Mutations in a minibinder against inorganic diphosphatase

The target was inorganic diphosphatase from Adhaeribacter aerolatus.

Target sequence: MVAGCKTDYQHLPTFSEQKQLQVVILTPAGSNHPQAYDAQKKTFVNMQDAGLPASIKFLPAPANLGFIPSTALKNAETAESYPLQALVLAESVATGTVVEVIPIGTLTLQIADETNYVIVTIPAKPSEQVVAAATLAELKTKYPAAKEIIQQWFLHHNPNQKARLGGWHDEKYTEDLIRRWLE

Starting binder: SLEYYKKKVQTITYEELKEKGYSERALKIYRRKVRGGNPGFYVPLEHYKKLVKELAEILKKESQ

Folding the sequences together gives this model.
């Protein structure tokens, strides 16, 4: 009997041994090929190759899109939950890479009468940082154009789902959000 | 056919569902479909497929 050991990316530790937040990358920066994670098979799948329509029909992802492992954002209407979604401001990182990050803020959006959250992060390794802003205040003052690009992309990337801006929330709010939805 | 409605659920908006008078059950399942992701694709794949099929079945049933 051969015991296969596949990594369960959904249930990797939320924080590394160095106590840094981790993000599992799904869709690399610059890609217009959304990736999904098959938690049953523990594999990453291009949604187009799985026969599902890709929803990115705007500009390619402006940075790396992923999820925070071992988190479960729950909705009061159902027992269903989904990992918290994150954006990593860096050059392209391959699907399935686990990146240590610093959370700098949360963008909220109103979609279908519900609040949606995007946790915005930078790499923990300084050599990988392209945006030298470790707080929301720094992002607003040093890189206001980057903040606006991120916001507009999330508002418009899916023409079939009207999104309205909820707001930008600082790193304290972001840390509380992550801790609230830890599994 | 169910395949027609599976395609339709990918393009129909929440506002269109409300305007056309679809049930609160249809609206609830639509919200479940989109919750997995801003941008809408970060749910586990099999869960997403199940929600798309469920919504399509409801739209088919509730249409004329």
């Amino acid at each position: 009997m051969v015991a296969g050991c596949k990594t369960d990316y959904q249930h990797l530790p939320t924080f590394s041994e160095q106590k840094q937040l981790q993000v599992v990358i799904l869709t690399p920066a610059g890609s217009n090929h959304p990736q999904a994670y098959d938690a049953q098979k523990k594999t990453f799948v291009n949604m187009q190759d799985a026969g599902l329509p890709a929803s990115i029909k705007f500009l390619p992802a402006p940075a790396n899109l992923g999820f925070i492992p071992s988190t479960a954002l729950k909705n009061a209407e159902t027992a269903e939950s989904y990992p918290l979604q994150a954006l990593v401001l860096a050059e392209s990182v391959a699907t399935g890479t686990v990146v240590e990050v610093i959370p700098i803020g949360t963008l909220t959006l109103q979609i279908a009468d519900e609040t949606n959250y995007v946790i915005v992060t930078i790499p923990a390794k300084p050599s990988e940082q392209v945006v030298a802003a470790a707080t929301l205040a720094e992002l607003k003052t040093k890189y206001p154009a980057a903040k606006e690009i991120i916001q507009q992309w999330f508002l418009h990337h899916n023409p079939n789902q009207k999104a309205r801006l909820g707001g930008w929330h600082d790193e304290k709010y972001t840390e509380d959000l992550i801790r609230r939805w830890l599994e | 056919s169910l395949e027609y409605y599976k395609k339709k659920v990918q393009t129909i908006t929440y506002e269109e569902l409300k305007e056309k008078g679809y049930s609160e059950r249809a609206l609830k399942i639509y919200r479940r479909k989109v919750r997995g992701g801003n941008p809408g694709f970060y749910v586990p794949l099999e869960h997403y497929k199940k929600l798309v099929k469920e919504l399509a079945e409801i739209l088919k049933k509730e249409s004329q």

Nothing was measured in a lab; every structure and every verdict on a mutation was a computer prediction.

Step 1. Binder tyrosine 14 (helix 2) was mutated to glutamate and tyrosine 30 (helix 3) to lysine. Both rings had rested against target Ala112, and Tyr14 had hydrogen-bonded to target Asp113. The pair was predicted to impair binding greatly and was dropped. No reliable pose emerged; lost ring packing and an acid facing Asp113 were plausible causes.

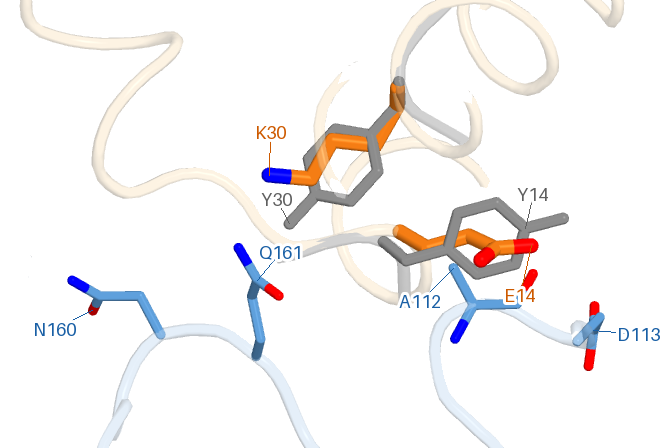
Tyrosine 14 to glutamate and tyrosine 30 to lysine overlaid on the earlier pose, with old side chains gray, new ones orange, and target Ala112 and Asp113 blue. Only one of the repeated predictions is pictured each time, with dashes for its possible hydrogen bonds; the text follows the consensus of the predictions, so the two can differ.

Step 2. Arginine 35 to tryptophan replaced a helix 3 residue that had salt-bridged target Glu77 and Glu114 and touched Asn75 and Tyr82. Predicted binding was about unchanged, and the starting design remained the running best. In a shifted pose, tryptophan kept only Tyr82; aromatic packing may have offset the lost bridges.

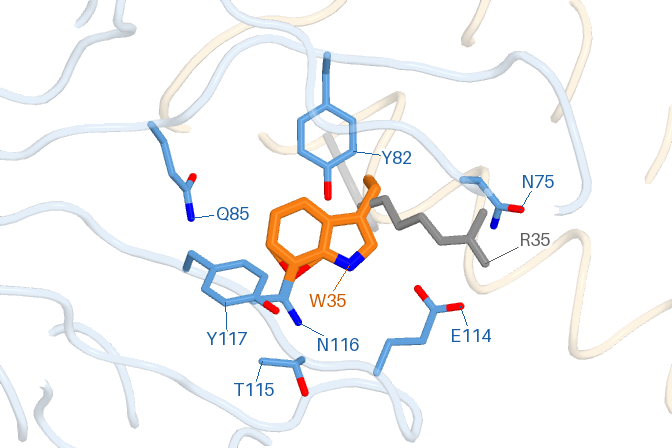
Arginine 35 to tryptophan, with target Asn75, Tyr82 and Glu114.

Step 3. Isoleucine 12 to phenylalanine, in a loop, came with asparagine 38 to aspartate, in helix 3. Ile12 had grazed target Asn160, and Asn38 had hydrogen-bonded to target His157. Expected to be a weaker binder, the variant was set aside. It had no dependable pose, and neither mutation could be singled out.

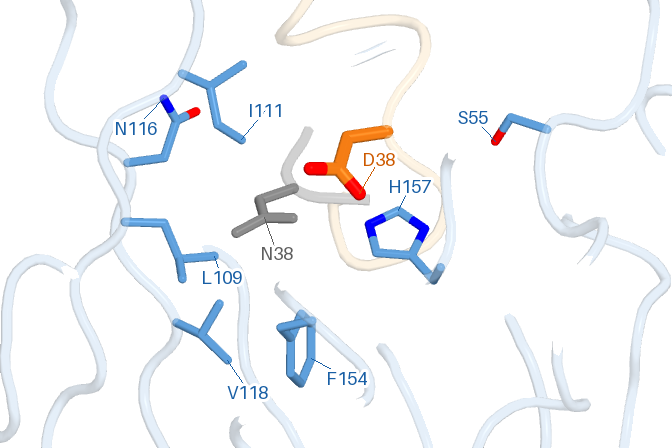
Asparagine 38 to aspartate overlaid on the earlier pose, with target Asn116 and His157.

Step 4. Leucine 45, which had packed from helix 4 against target Val45, Ala50 and Leu52, was mutated to methionine. Predicted binding held level, so leucine stayed. Methionine retained only Ala50, but gains elsewhere, including a bridge from binder Arg35 to target Glu80, may have compensated.

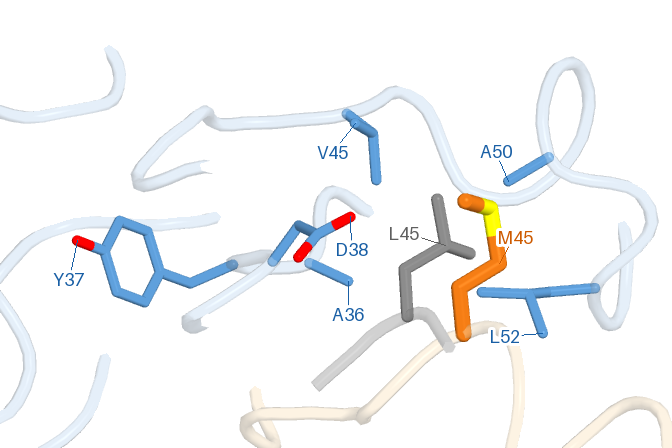
Leucine 45 to methionine, with target Val45, Ala50 and Leu52.

Step 5. Arginine 32 to tyrosine altered a helix 3 residue that had touched target Thr78 and salt-bridged Glu80. This was predicted to impair binding and was not kept. The pose moved, and the ring lay against Glu80, probably a poor substitute for pairing opposite charges.

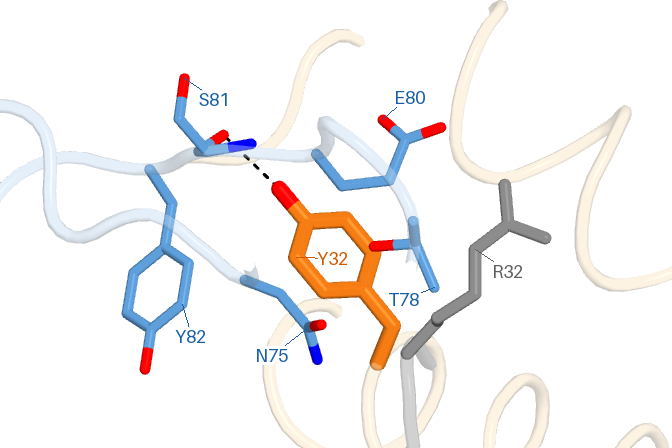
Arginine 32 to tyrosine, with target Thr78 and Glu80.

Step 6. In helix 3, arginine 32 was mutated to valine and proline 39 to lysine. Arg32 had engaged target Thr78 and Glu80, and Pro39 target His157. The result was expected to be a weaker binder and was discarded. It could not be placed reliably; losing the Glu80 bridge fitted step 5, though the lysine may also have contributed.

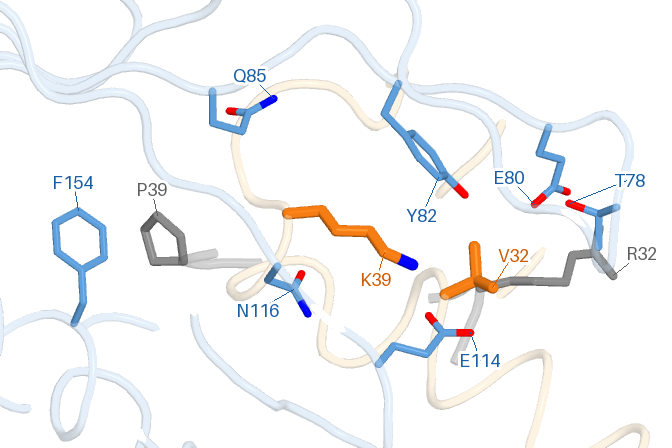
Arginine 32 to valine and proline 39 to lysine overlaid on the earlier pose, with target Glu80, Tyr82 and Gln85.

Step 7. Lysine 18 in helix 2, a salt-bridge partner of target Asp113, was mutated to isoleucine. The mutation was predicted to impair binding, and lysine remained. The new pose was uncertain, but a hydrocarbon side chain's inability to pair with aspartate was a likely reason.

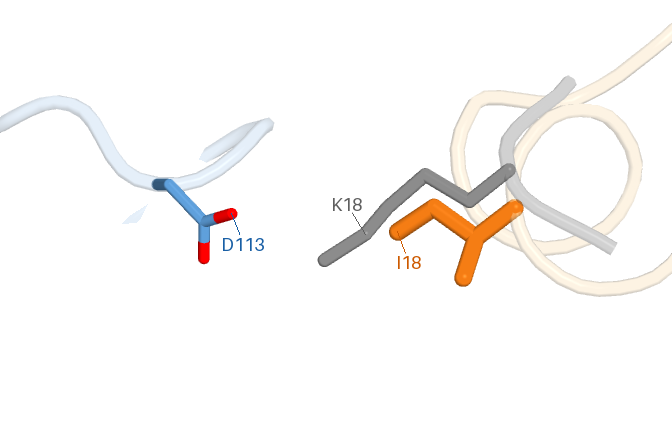
Lysine 18 to isoleucine, with target Asp113.

Step 8. Arginine 31 to asparagine, in helix 3, accompanied tyrosine 42 to glutamine, in the following loop. Arg31 had bridged target Glu77 and Glu114, while Tyr42 had leaned on target Leu26. A far weaker binder was expected, leaving the running best unchanged. With no trustworthy pose, the cause could have been the lost charge, the lost ring or both.

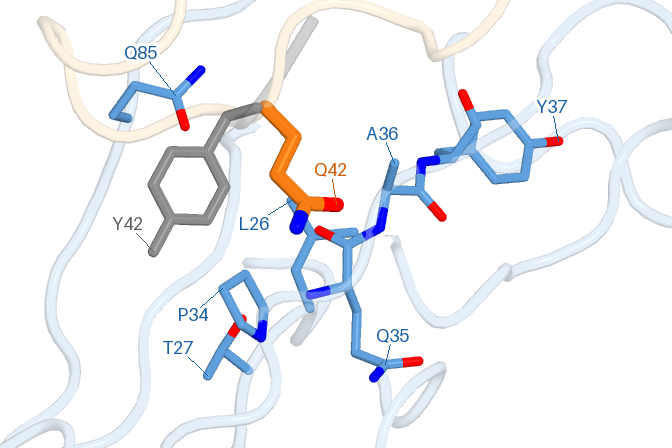
Tyrosine 42 to glutamine overlaid on the earlier pose, with target Leu26, Ala36 and Tyr37.

Step 9. Lysine 28 was mutated to methionine and arginine 32 to histidine, both in helix 3. Lys28 had touched target Glu77, and Arg32 target Thr78 and Glu80. Together they were predicted to impair binding, and neither was retained. Met28 found no lasting partner and His32 kept only Thr78, again suggesting that the Glu80 bridge mattered, without isolating it.

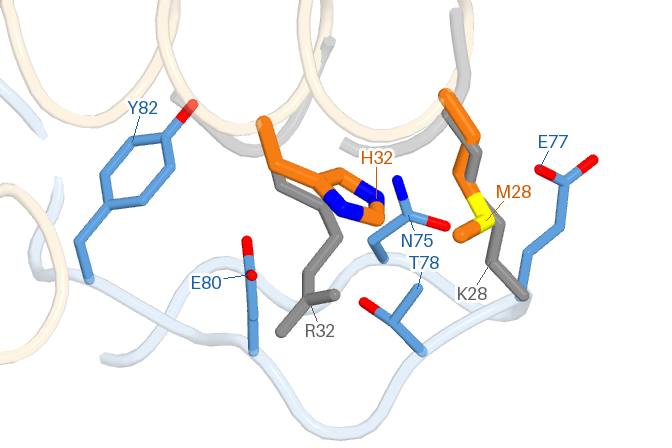
Lysine 28 to methionine and arginine 32 to histidine, with target Glu77, Thr78 and Glu80.

Step 10. Glycine 36 to phenylalanine was paired with asparagine 38 to histidine in helix 3. Gly36 had scarcely reached target Tyr82; Asn38 had hydrogen-bonded to target His157. The pair was predicted to improve binding and gave a new running best. Phe36 lay against target Glu80 and Tyr82, while His38 made only glancing contacts. Added ring packing was a plausible reason, though it was not tested alone.

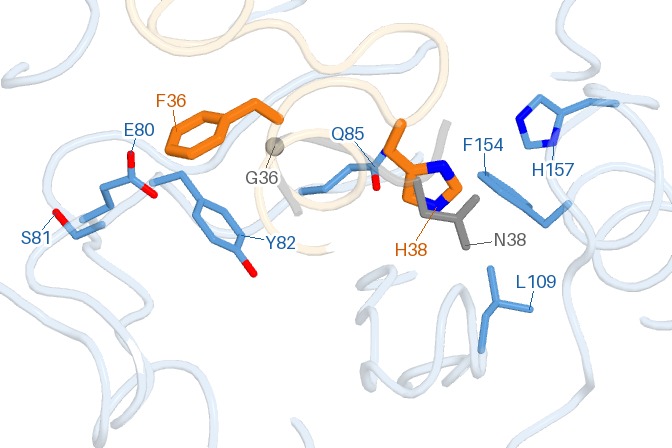
Glycine 36 to phenylalanine and asparagine 38 to histidine, with target Glu80, Tyr82 and His157.

Step 11. Binder glutamine 10 (helix 1) was mutated to asparagine and proline 44 (loop) to serine. The glutamine had touched target Asp49; the proline had only brushed the target around Tyr37 and Ala39. This variant was expected to be a stronger binder, and both mutations were carried forward. Asn10 kept Asp49, Ser44 hydrogen-bonded to target Gln40, and in the shifted pose the backbones of binder Gly40 and target Tyr37 bonded. Removing proline may have let the loop settle, although the two effects were not separated.

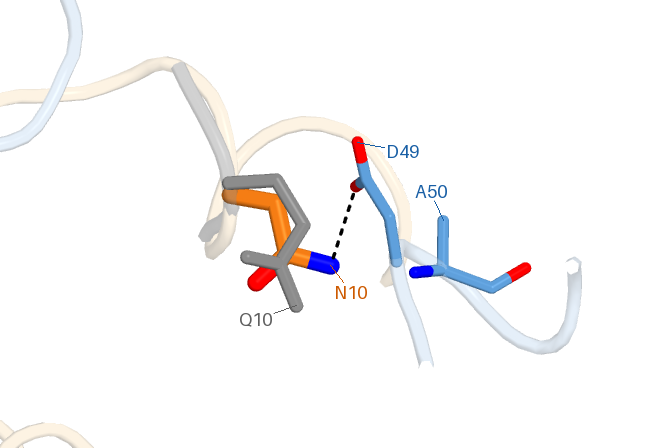
Glutamine 10 to asparagine, with target Asp49 and Ala50.

Step 12. Histidine 38, in faint contact with target Gln85, Ile111, Asn116 and Gln161, was mutated back to asparagine. The reversal was predicted to improve binding and was kept. Asn38 hydrogen-bonded to Gln161, and binder Asn10 gained a backbone hydrogen bond with target Asn160. The small amide apparently fitted better, hinting that step 10 had gained despite its histidine.

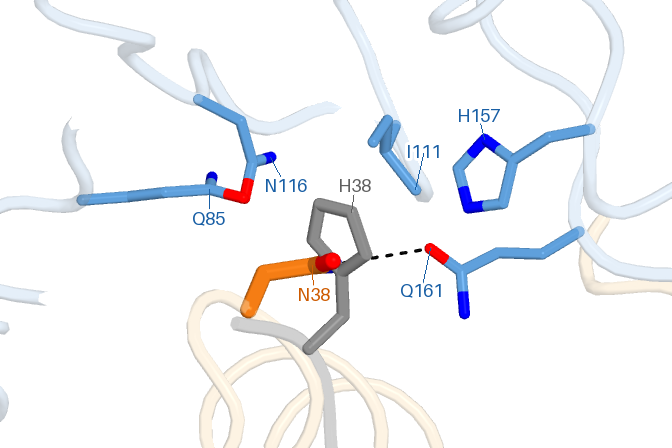
Histidine 38 to asparagine, with target Gln85, Asn116 and Gln161.

Step 13. Proline 39 to valine changed the end of helix 3, where proline by then rested on target Phe67 and Gln85. Expected to be a stronger binder, this became the running best. Valine packed against target Tyr82, Pro83 and Gln85, and binder Asn38 added hydrogen bonds with target Gln85 and Asn116. A branched side chain on a less constrained backbone probably helped seat both residues.

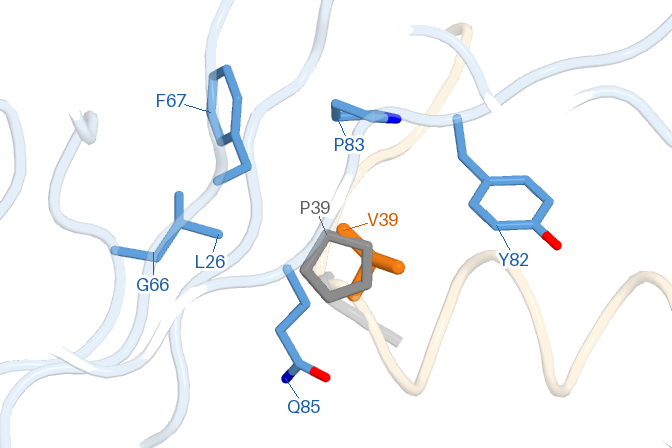
Proline 39 to valine, with target Phe67, Tyr82, Pro83 and Gln85.

Step 14. Glycine 37 in helix 3, just within reach of target Met47, was mutated to proline. This was predicted to impair binding, so glycine stayed. Proline packed against Met47, but binder Asn38 lost its bond to target Asn116, perhaps because the rigid ring strained the helix.

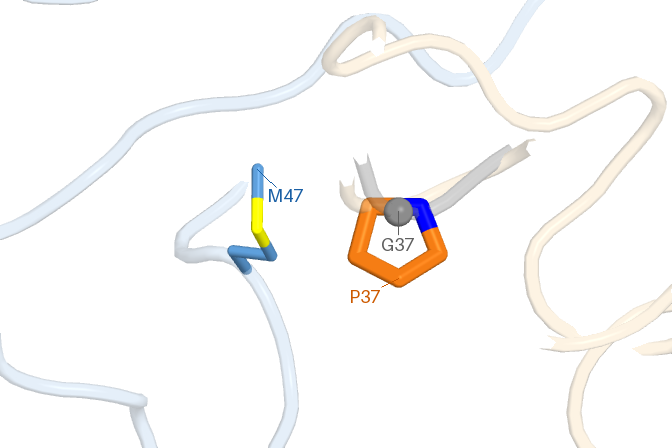
Glycine 37 to proline, with target Met47.

Step 15. Asparagine 38 to glutamate replaced a residue hydrogen-bonded to target Gln85, Asn116 and Gln161. Little change in binding was predicted, and asparagine was retained. Glutamate kept the Gln85 and Gln161 bonds and exchanged Asn116 for packing against target Ile111, seemingly an even trade.

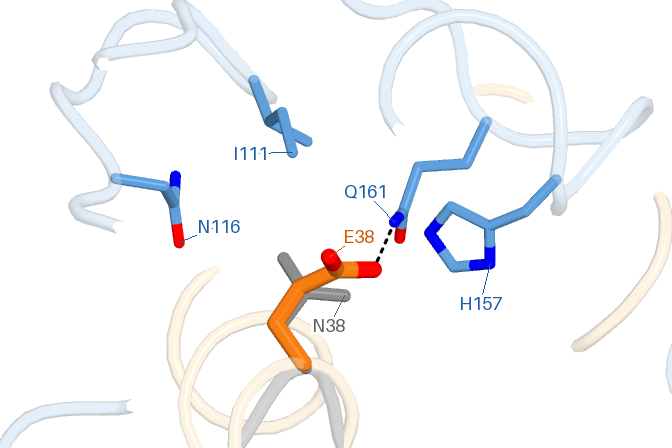
Asparagine 38 to glutamate, with target Ile111, Asn116 and Gln161.

Step 16. Arginine 31, still bridging target Glu77 and Glu114, was mutated to isoleucine. Binding was expected to be much the same, and the running best stood. Isoleucine touched Glu114 without either bridge, possibly because binder Arg35 already paired with both acids. That cast suspicion on the loss of Tyr42 in step 8, although the design and replacement had differed.

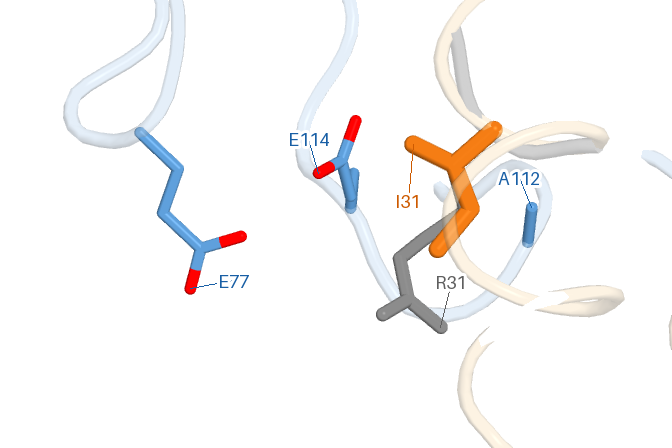
Arginine 31 to isoleucine, with target Glu77, Ala112 and Glu114.

The overall best came from step 13 and was expected to be a far stronger binder than the start, with a confidently modelled interface. It carried glutamine 10 to asparagine, glycine 36 to phenylalanine, proline 39 to valine and proline 44 to serine.

Final binder: SLEYYKKKVNTITYEELKEKGYSERALKIYRRKVRFGNVGFYVSLEHYKKLVKELAEILKKESQ

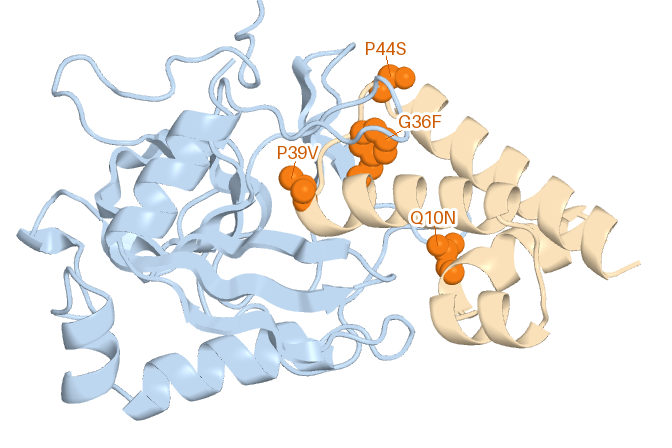
The final complex, with the target pale blue, the binder pale orange and side chains differing from the start as orange spheres.

Against this target, the predictions favored positive side chains at binder positions 18 and 32, facing target Asp113 and Glu80; the arginines at 31 and 35 each tolerated one uncharged replacement. At the end of helix 3 they favored aromatic Phe36 against target Glu80, a hydrogen-bonding residue at 38 toward target Gln161, and compact, nonpolar Val39 beside target Tyr82 and Pro83. Small, polar Asn10 and Ser44 were favored as a pair, and the best design's loop from 40 to 44 formed backbone hydrogen bonds with target Tyr37, Ala39 and Gln40. The predictions argued against proline at binder positions 37 and 39, histidine at 38, and removing the charge at 18 or 32. Less certainly, since each was mutated only in a pair, they favored keeping the binder's tyrosines at 14, 30 and 42.